The target was the bacterial phosphocarrier protein HPr: MVSQKITIKNPSGLHARPASILAQAAGKCSSNVIIVYGEKRIQVKSILNIMAAAIKCGTEVELQCTGETEEEDLKTLVTLIESGLGE

The starting binder was an antibody Fv, made of heavy-chain (HC) and light-chain (LC) variable domains: VH: QVQLVQSGAEVKKPGASVKVSCKASGYISKLATINWMRQAPGQGLEWMGWIMILVGIGKYADKFQGRVTFTLDTSISTAYMELSRLRSDDTAVYYCARALIGEYDFDYWGQGTLVTVSS VL: DVVMTQSPLSLPVTLGQPASISCRSSQSLVDSGGIYFLHWYLQKPGQSPQLLIYKASNRASGVPDRFSGSGSGTDFTLKISRVEAEDVGVYYCMQSLGGTATFGQGTKLEIK

The two are predicted to dock like this:
Amino acid sequence: MVSQKITIKNPSGLHARPASILAQAAGKCSSNVIIVYGEKRIQVKSILNIMAAAIKCGTEVELQCTGETEEEDLKTLVTLIESGLGE
Amino acid sequence: QVQLVQSGAEVKKPGASVKVSCKASGYISKLATINWMRQAPGQGLEWMGWIMILVGIGKYADKFQGRVTFTLDTSISTAYMELSRLRSDDTAVYYCARALIGEYDFDYWGQGTLVTVSS
Amino acid sequence: DVVMTQSPLSLPVTLGQPASISCRSSQSLVDSGGIYFLHWYLQKPGQSPQLLIYKASNRASGVPDRFSGSGSGTDFTLKISRVEAEDVGVYYCMQSLGGTATFGQGTKLEIK
């Protein structure tokens, strides 16, 4: 398991289109992908789980990847989040 | 290095659609967008939108929303731009270009595809 | 909508002399990390555009050091210290903040 703390910087947070982009990108990963936010553990491959978490712009979360390709998947998803998820 | 090779020139009638291809050769990062621009004769560059290679999701400039669609065929490393309900003022050279996600500067450009819309 | 305004639109220059092109945006082009999302392209006659300067001041690979970019916020400048014949073409600035792009009108550089 590898992890990295990251701040959600896109204006909409993890809602609507940003959430869809993140969930679909995670779906392309072989790793199990989880966001830890406070006491919550969010399955990132599920757009419904992402949107239900109501994560806003400015929020720091921990992104975790577990699996054979965990390092590559973490790097891919961190880069995507830091780019603003299409915003 | 990366090369972007576009499909050949096309002549279309008003009301038709056109589909321009953009084939990547060499390594193109999955963390990139393919951007589409056009340039009418004697005019400047106009951005039409992009498609993210990793997820196949597009973003369209407001002017083109509802008339343009971007797609990918990853099996042949090719992006497509389809513009519908063509008008004579859609006559232009159409370009594809790559940007790395988060960078948004277009570092590799296709050679351009002339689309002529005339009766 | 971000509006990008270039000046001049036509720039005749004597070989070996300096040239300067201005680009102004209707909104600040700096992100929260201090990065300027302003880029310059050169379109030589009969060619596709090519990246010249990215993020306001960084030269793209293969671009001679006589080209330099500067500016901040809403006002940006491209300078050519000594214009050569191969510099003829149309120069475009482009903003890319917020995942969209807008080009300036272009500046046609000609040797007089």

All structures here were predicted and all outcomes computed from their interfaces; nothing was measured. Numbering runs sequentially along each chain, and residues without an HC or LC label belong to HPr.

The site was mostly helical. CDR-H2 covered HPr I21, Q24, A25 and L80 with nonpolar side chains and hydrogen-bonded to R17 and the loop residue G86. CDR-H1 met E72, T76 and T79, while CDR-H3 rested against S83. The starting design served as the first lead.

## Round 1: HC G102E + LC G98Y

Under HC G102E + LC G98Y, the predicted interface became far weaker. HC G102 in CDR-H3 had only grazed S83, as LC G98 in CDR-L3 had grazed E87, and the variant could not be placed reliably on HPr. Replacing glycine adds bulk and restricts the backbone, which either loop may have tolerated poorly, but the two effects could not be separated.

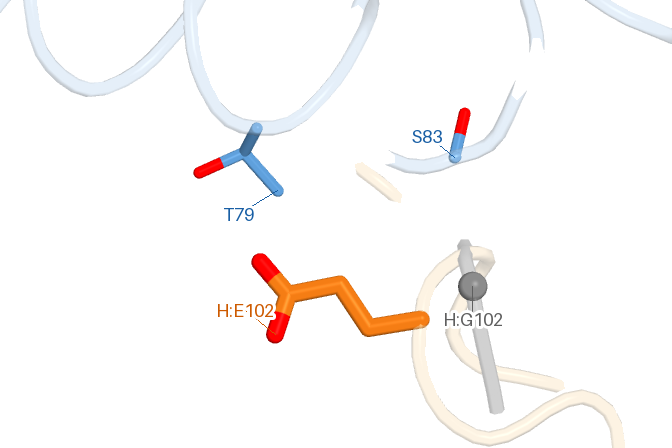
HC G102E is overlaid on the earlier pose near T79 and S83, with the old residue gray, the new one orange and HPr residues blue. Each close-up shows one of several predicted models, with close polar atoms joined by dashes; some don't hold up in repeat predictions, and the text doesn't count them.

## Round 2: HC K59D + HC Y104L

According to the prediction, HC K59D + HC Y104L made the binder much worse at holding HPr. HC K59 in CDR-H2 had hydrogen-bonded to the backbone of G86, whereas HC Y104 in CDR-H3 had just brushed S83. No dependable pose emerged. Aspartate is shorter than lysine, cannot donate that bond and would bring negative charge near E87, making it a plausible but unproven cause.

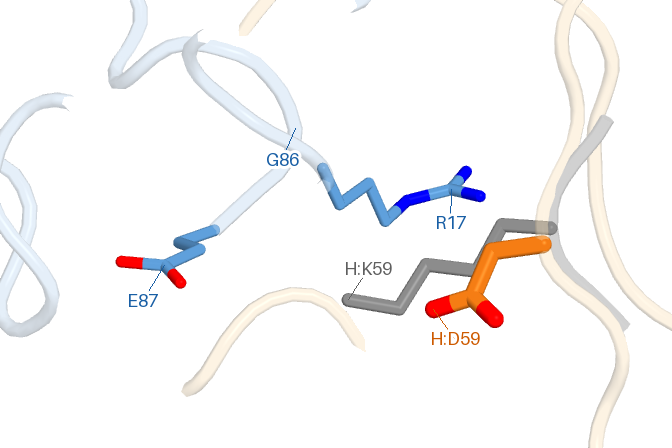
HC K59D is shown with HPr R17, G86 and E87.

## Round 3: LC G98T

Under LC G98T, the computed affinity moved downward. The glycine had made only marginal contact with E87, yet with threonine the binding pose became uncertain. Lost contacts explained little here. The loop may have needed glycine's small size or backbone freedom, a reading that also fitted the tyrosine in round 1.

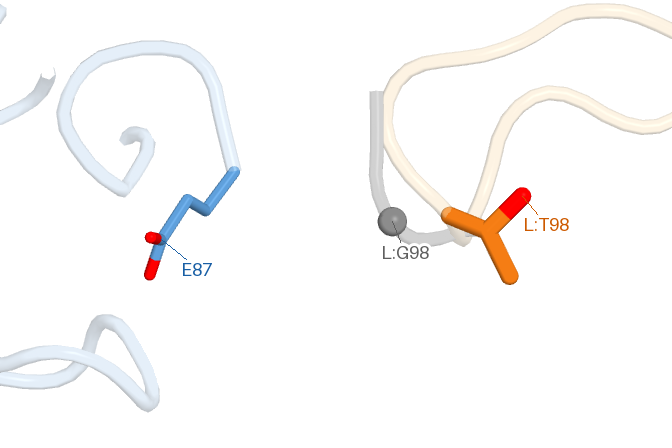
LC G98T is shown beside HPr E87.

## Round 4: HC V55A

The HC V55A variant was expected to bind far more weakly than the current lead. This CDR-H2 valine had sat against Q24 and A25, and the alanine variant had no well-defined placement. Alanine lacks valine's two branching methyl groups, so it probably left that stretch of helix poorly covered.

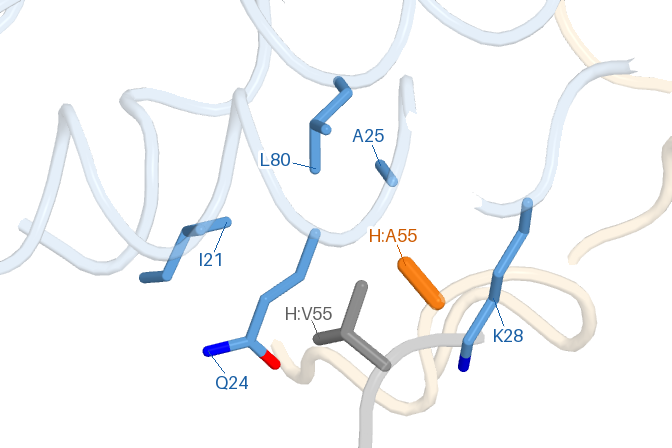
HC V55A is shown among HPr I21, Q24, A25, K28 and L80.

## Round 5: HC L31S

Under HC L31S, the modelled interface became neither appreciably stronger nor weaker, and the starting design remained the current lead. The CDR-H1 leucine had lain across T76 and T79. Serine instead hydrogen-bonded to E72 and T76 and pressed against E72.

The pose shifted as well. HC K30 exchanged its salt bridge with E72 for a hydrogen bond to the K28 backbone, HC W50 moved from G86 to S83, and HC M52 lost I21 while gaining T79. The new contacts apparently just about paid for the old ones.

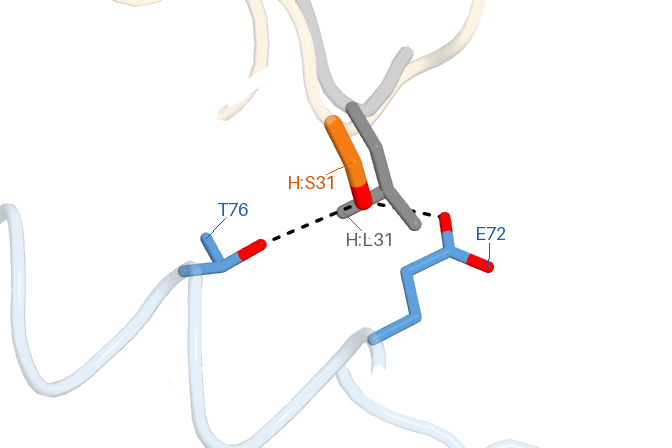
HC L31S is shown with HPr E72 and T76, with the old binder overlaid on the new pose.

## Round 6: HC I101L

According to the prediction, HC I101L made the binder better at holding HPr, and the variant became the current lead. In CDR-H3, isoleucine had packed against S83, while leucine only skimmed T79, L80 and S83. These contacts did not account for the gain. Leucine is the same size but branches farther from the backbone, which may have let the loop settle more comfortably.

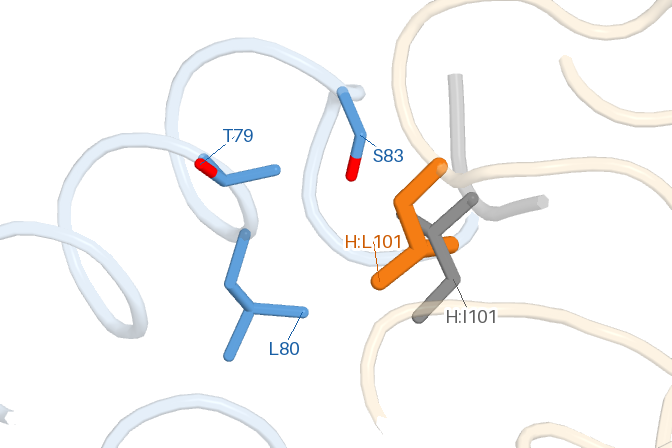
HC I101L is shown with HPr T79, L80 and S83.

## Round 7: HC M52L

Under HC M52L, the predicted affinity fell steeply. The CDR-H2 methionine had spanned I21 and L80, joining two parts of the site, and with leucine no trustworthy pose was found. Both residues are hydrophobic, so shape was the likelier issue: methionine's long, unbranched chain can thread into spaces that a forked one cannot.

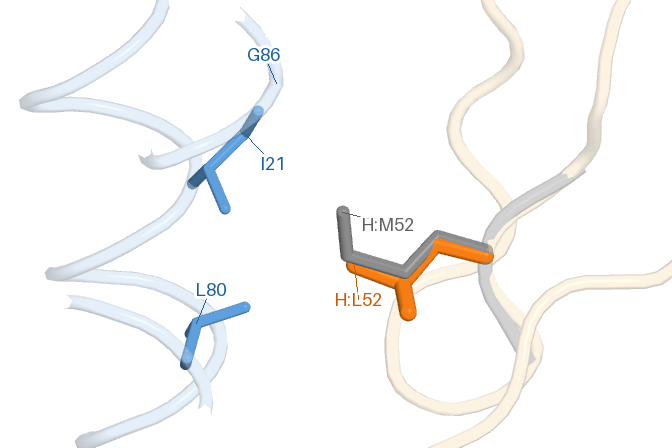
HC M52L is shown with HPr I21, L80 and G86.

## Round 8: HC K59V + LC G99A

Compared with the current lead, the HC K59V + LC G99A variant was expected to bind much more weakly. Its position on HPr was unresolved. Valine's side chain could not replace the lysine's hydrogen bond to G86, and alanine added a methyl group to a CDR-L3 position at the fringe of E87. As in round 2, a second edit kept the loss from being assigned to HC K59 alone.

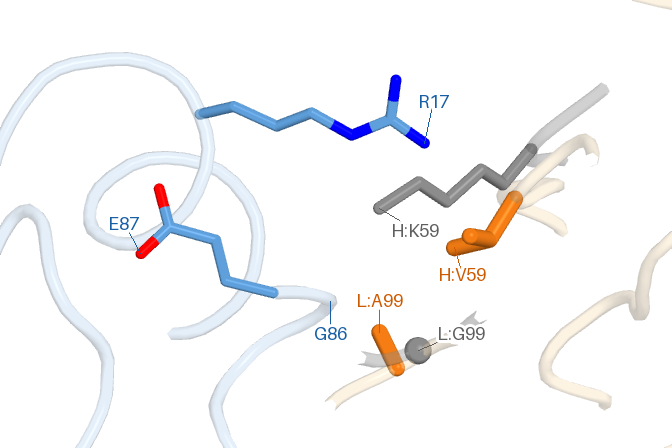
HC K59V + LC G99A is shown with HPr R17, G86 and E87.

## Round 9: HC I57A + LC G99Y

Under HC I57A + LC G99Y, the computed interface became far weaker, with no reliable pose. HC I57 in CDR-H2 had leaned on I21, a hydrophobic contact that alanine would struggle to reach. Tyrosine meanwhile put a large ring where glycine had lightly touched E87. Lost packing, crowding or both could have been responsible.

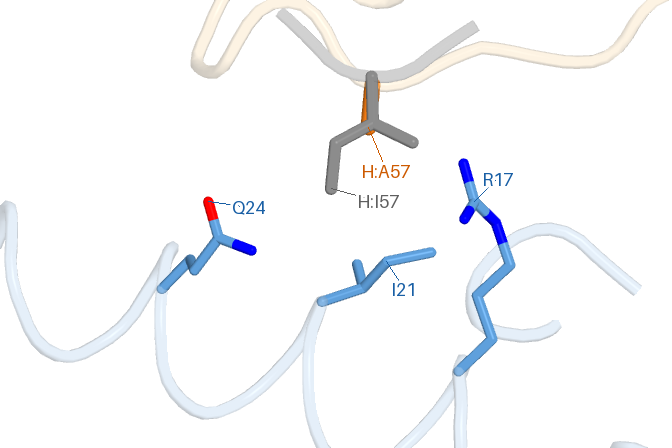
HC I57A is overlaid on the earlier pose near HPr R17, I21 and Q24.

## Round 10: HC L31A

The prediction was that HC L31A left the binder much worse at holding HPr. No clear binding arrangement emerged, in contrast to the similarly small serine of round 5. Alanine presumably gave up leucine's packing against T76 and T79 without offering a hydroxyl for compensating hydrogen bonds.

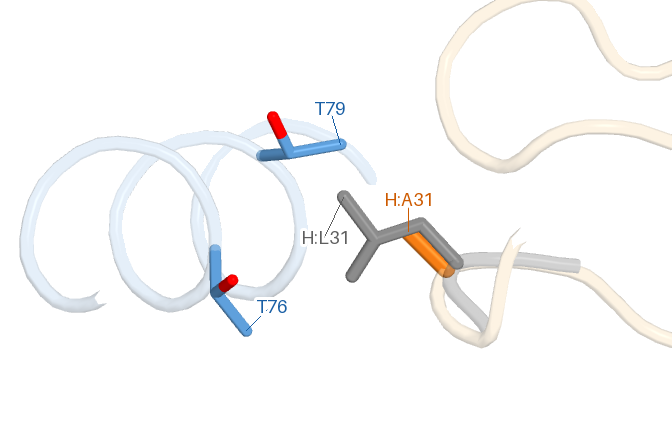
HC L31A is overlaid on the earlier pose beside HPr T76 and T79.

## Round 11: HC M52Q + HC I57Q

Under HC M52Q + HC I57Q, the modelled affinity dropped sharply. Both original side chains had covered I21, with the methionine also reaching L80, and the variant could not be positioned with confidence. Glutamine has roughly methionine's length, but its amide is costly to bury without hydrogen-bond partners. The pair was probably too polar for this patch, although neither edit was tested alone.

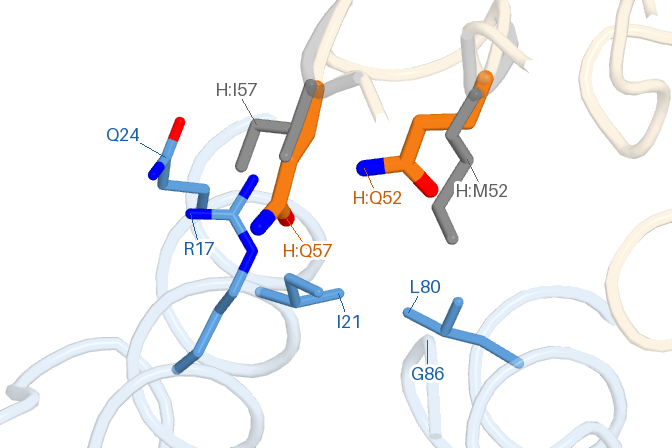
HC M52Q + HC I57Q is overlaid on the earlier pose with HPr R17, I21, Q24, L80 and G86.

## Round 12: HC V55P

The HC V55P variant was expected to bind far less tightly than the current lead, and its pose was indeterminate. Proline is close to valine in size, but its ring constrains the backbone and removes the amide hydrogen. Together with round 4, this suggested that covering Q24 and A25 depended on valine's projecting, branched shape.

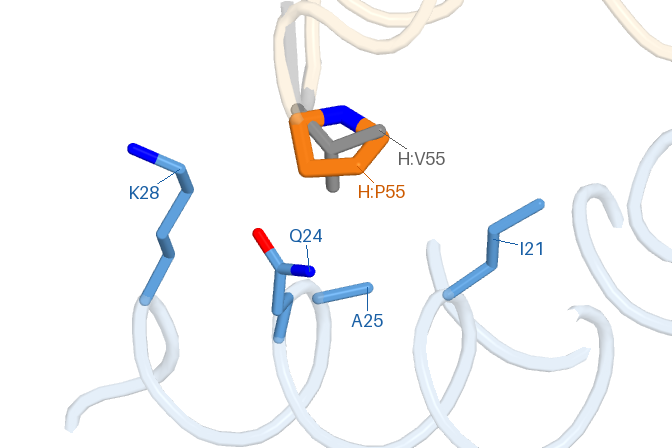
HC V55P is overlaid on the earlier pose near HPr I21, Q24, A25 and K28.

## Round 13: HC Y104K

Under HC Y104K, the predicted interface became stronger, and the edit joined HC I101L in the current lead. The tyrosine, peripheral in the starting design, had by now come to pack against S83 and hydrogen-bond to its backbone. Lysine made no persistent contact with HPr, so the contacts left this improvement unexplained.

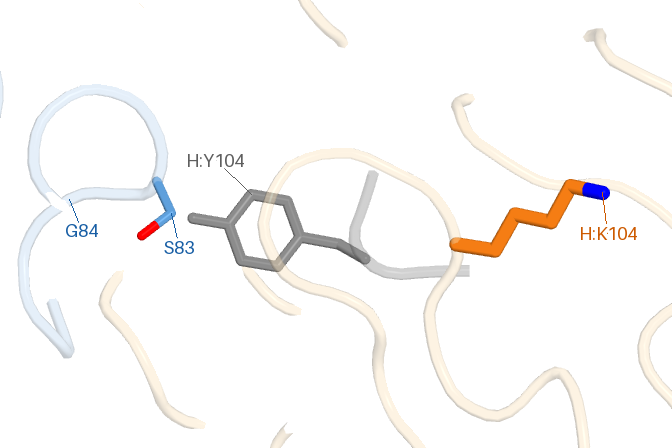
HC Y104K is shown with HPr S83 and G84.

## Round 14: HC L101F

According to the prediction, HC L101F made the binder far worse at holding HPr. In the current lead, the leucine rested against S83, whereas the phenylalanine variant lacked a convincing pose. Since isoleucine and leucine had both been accommodated, the larger, rigid ring probably exceeded the room available.

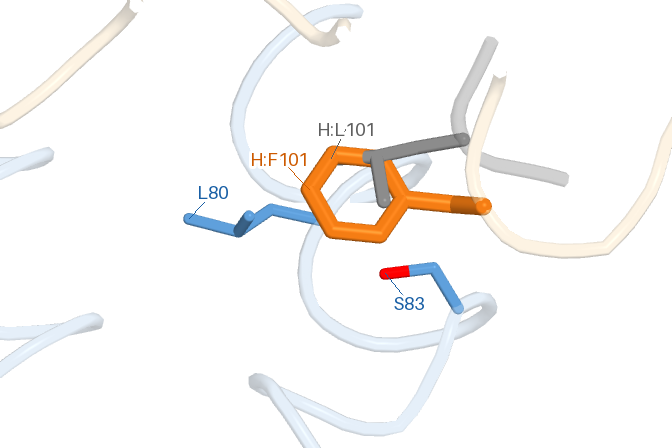
HC L101F is overlaid on the earlier pose beside HPr L80 and S83.

## Round 15: HC G102L + LC G33D

Under HC G102L + LC G33D, the computed affinity moved sharply upward, and both edits entered the current lead. Where glycine had scarcely reached S83, HC L102 lay across T79, E82 and S83. In CDR-L1, LC G33 had made no lasting contact, but LC D33 formed a salt bridge with K9, while LC D31 lost its own bridge to that lysine. HC L101 also moved from S83 to L80, and HC K104 gained a hydrogen bond to the S83 backbone.

Leucine plausibly covered exposed helix surface, and aspartate may have offered K9 a better-placed charge. Neither edit was isolated, so the credit belonged to the pair.

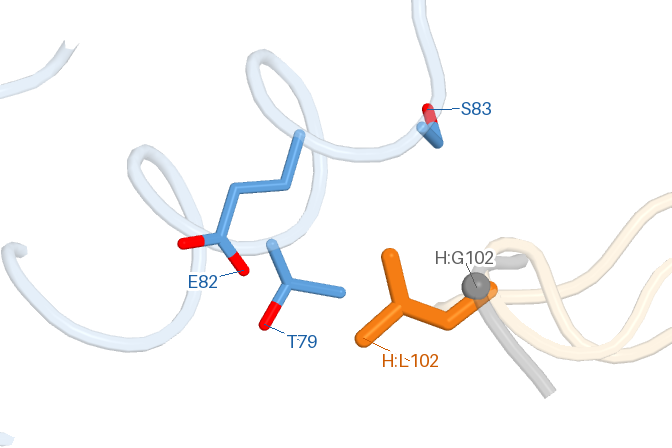
HC G102L is shown with HPr T79, E82 and S83.

## The resulting design

The best design overall carried HC I101L + HC G102L + HC Y104K + LC G33D and was predicted to bind far better than the start: VH: QVQLVQSGAEVKKPGASVKVSCKASGYISKLATINWMRQAPGQGLEWMGWIMILVGIGKYADKFQGRVTFTLDTSISTAYMELSRLRSDDTAVYYCARALLLEKDFDYWGQGTLVTVSS VL: DVVMTQSPLSLPVTLGQPASISCRSSQSLVDSDGIYFLHWYLQKPGQSPQLLIYKASNRASGVPDRFSGSGSGTDFTLKISRVEAEDVGVYYCMQSLGGTATFGQGTKLEIK

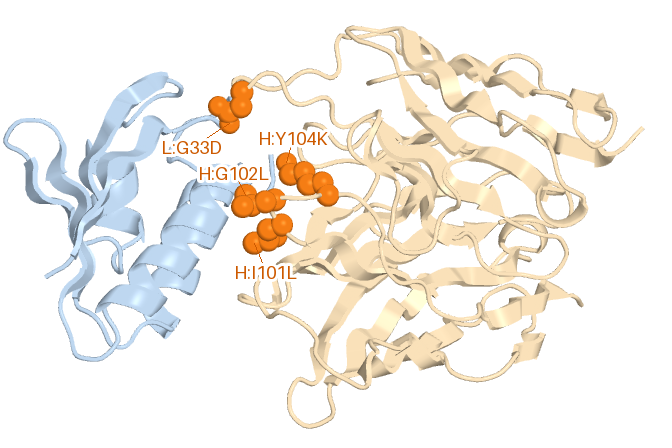
The whole complex shows HPr in pale blue and the binder in pale orange, with side chains that differ from the start as orange spheres.

The predictions favored a closely fitted nonpolar core in CDR-H2: flexible HC M52 across I21 and L80, branched HC V55 against Q24 and A25, and HC I57 against I21 and Q24, with HC W50 over G86. Along the stretch from T76 to S83, they favored leucines at HC 101 and HC 102, and either leucine or a hydrogen-bonding serine at HC 31.

Polar contacts surrounded this core. HC K30 and LC D33 supplied opposite charges for E72 and K9, HC G58 made a backbone hydrogen bond with R17, and HC K59 and HC K104 reached the backbones of G86 and S83, respectively.

The predictions disfavored alanine at HC 31, leucine at HC 52, alanine or proline at HC 55, phenylalanine at HC 101 and threonine at LC 98. Paired edits argued, less conclusively, against making the core polar, shrinking HC I57, replacing HC K59, putting glutamate at HC 102 or otherwise enlarging the CDR-L3 glycines. Overall, they favored keeping the shape of CDR-H2 intact while refining CDR-H3 against the helix around L80.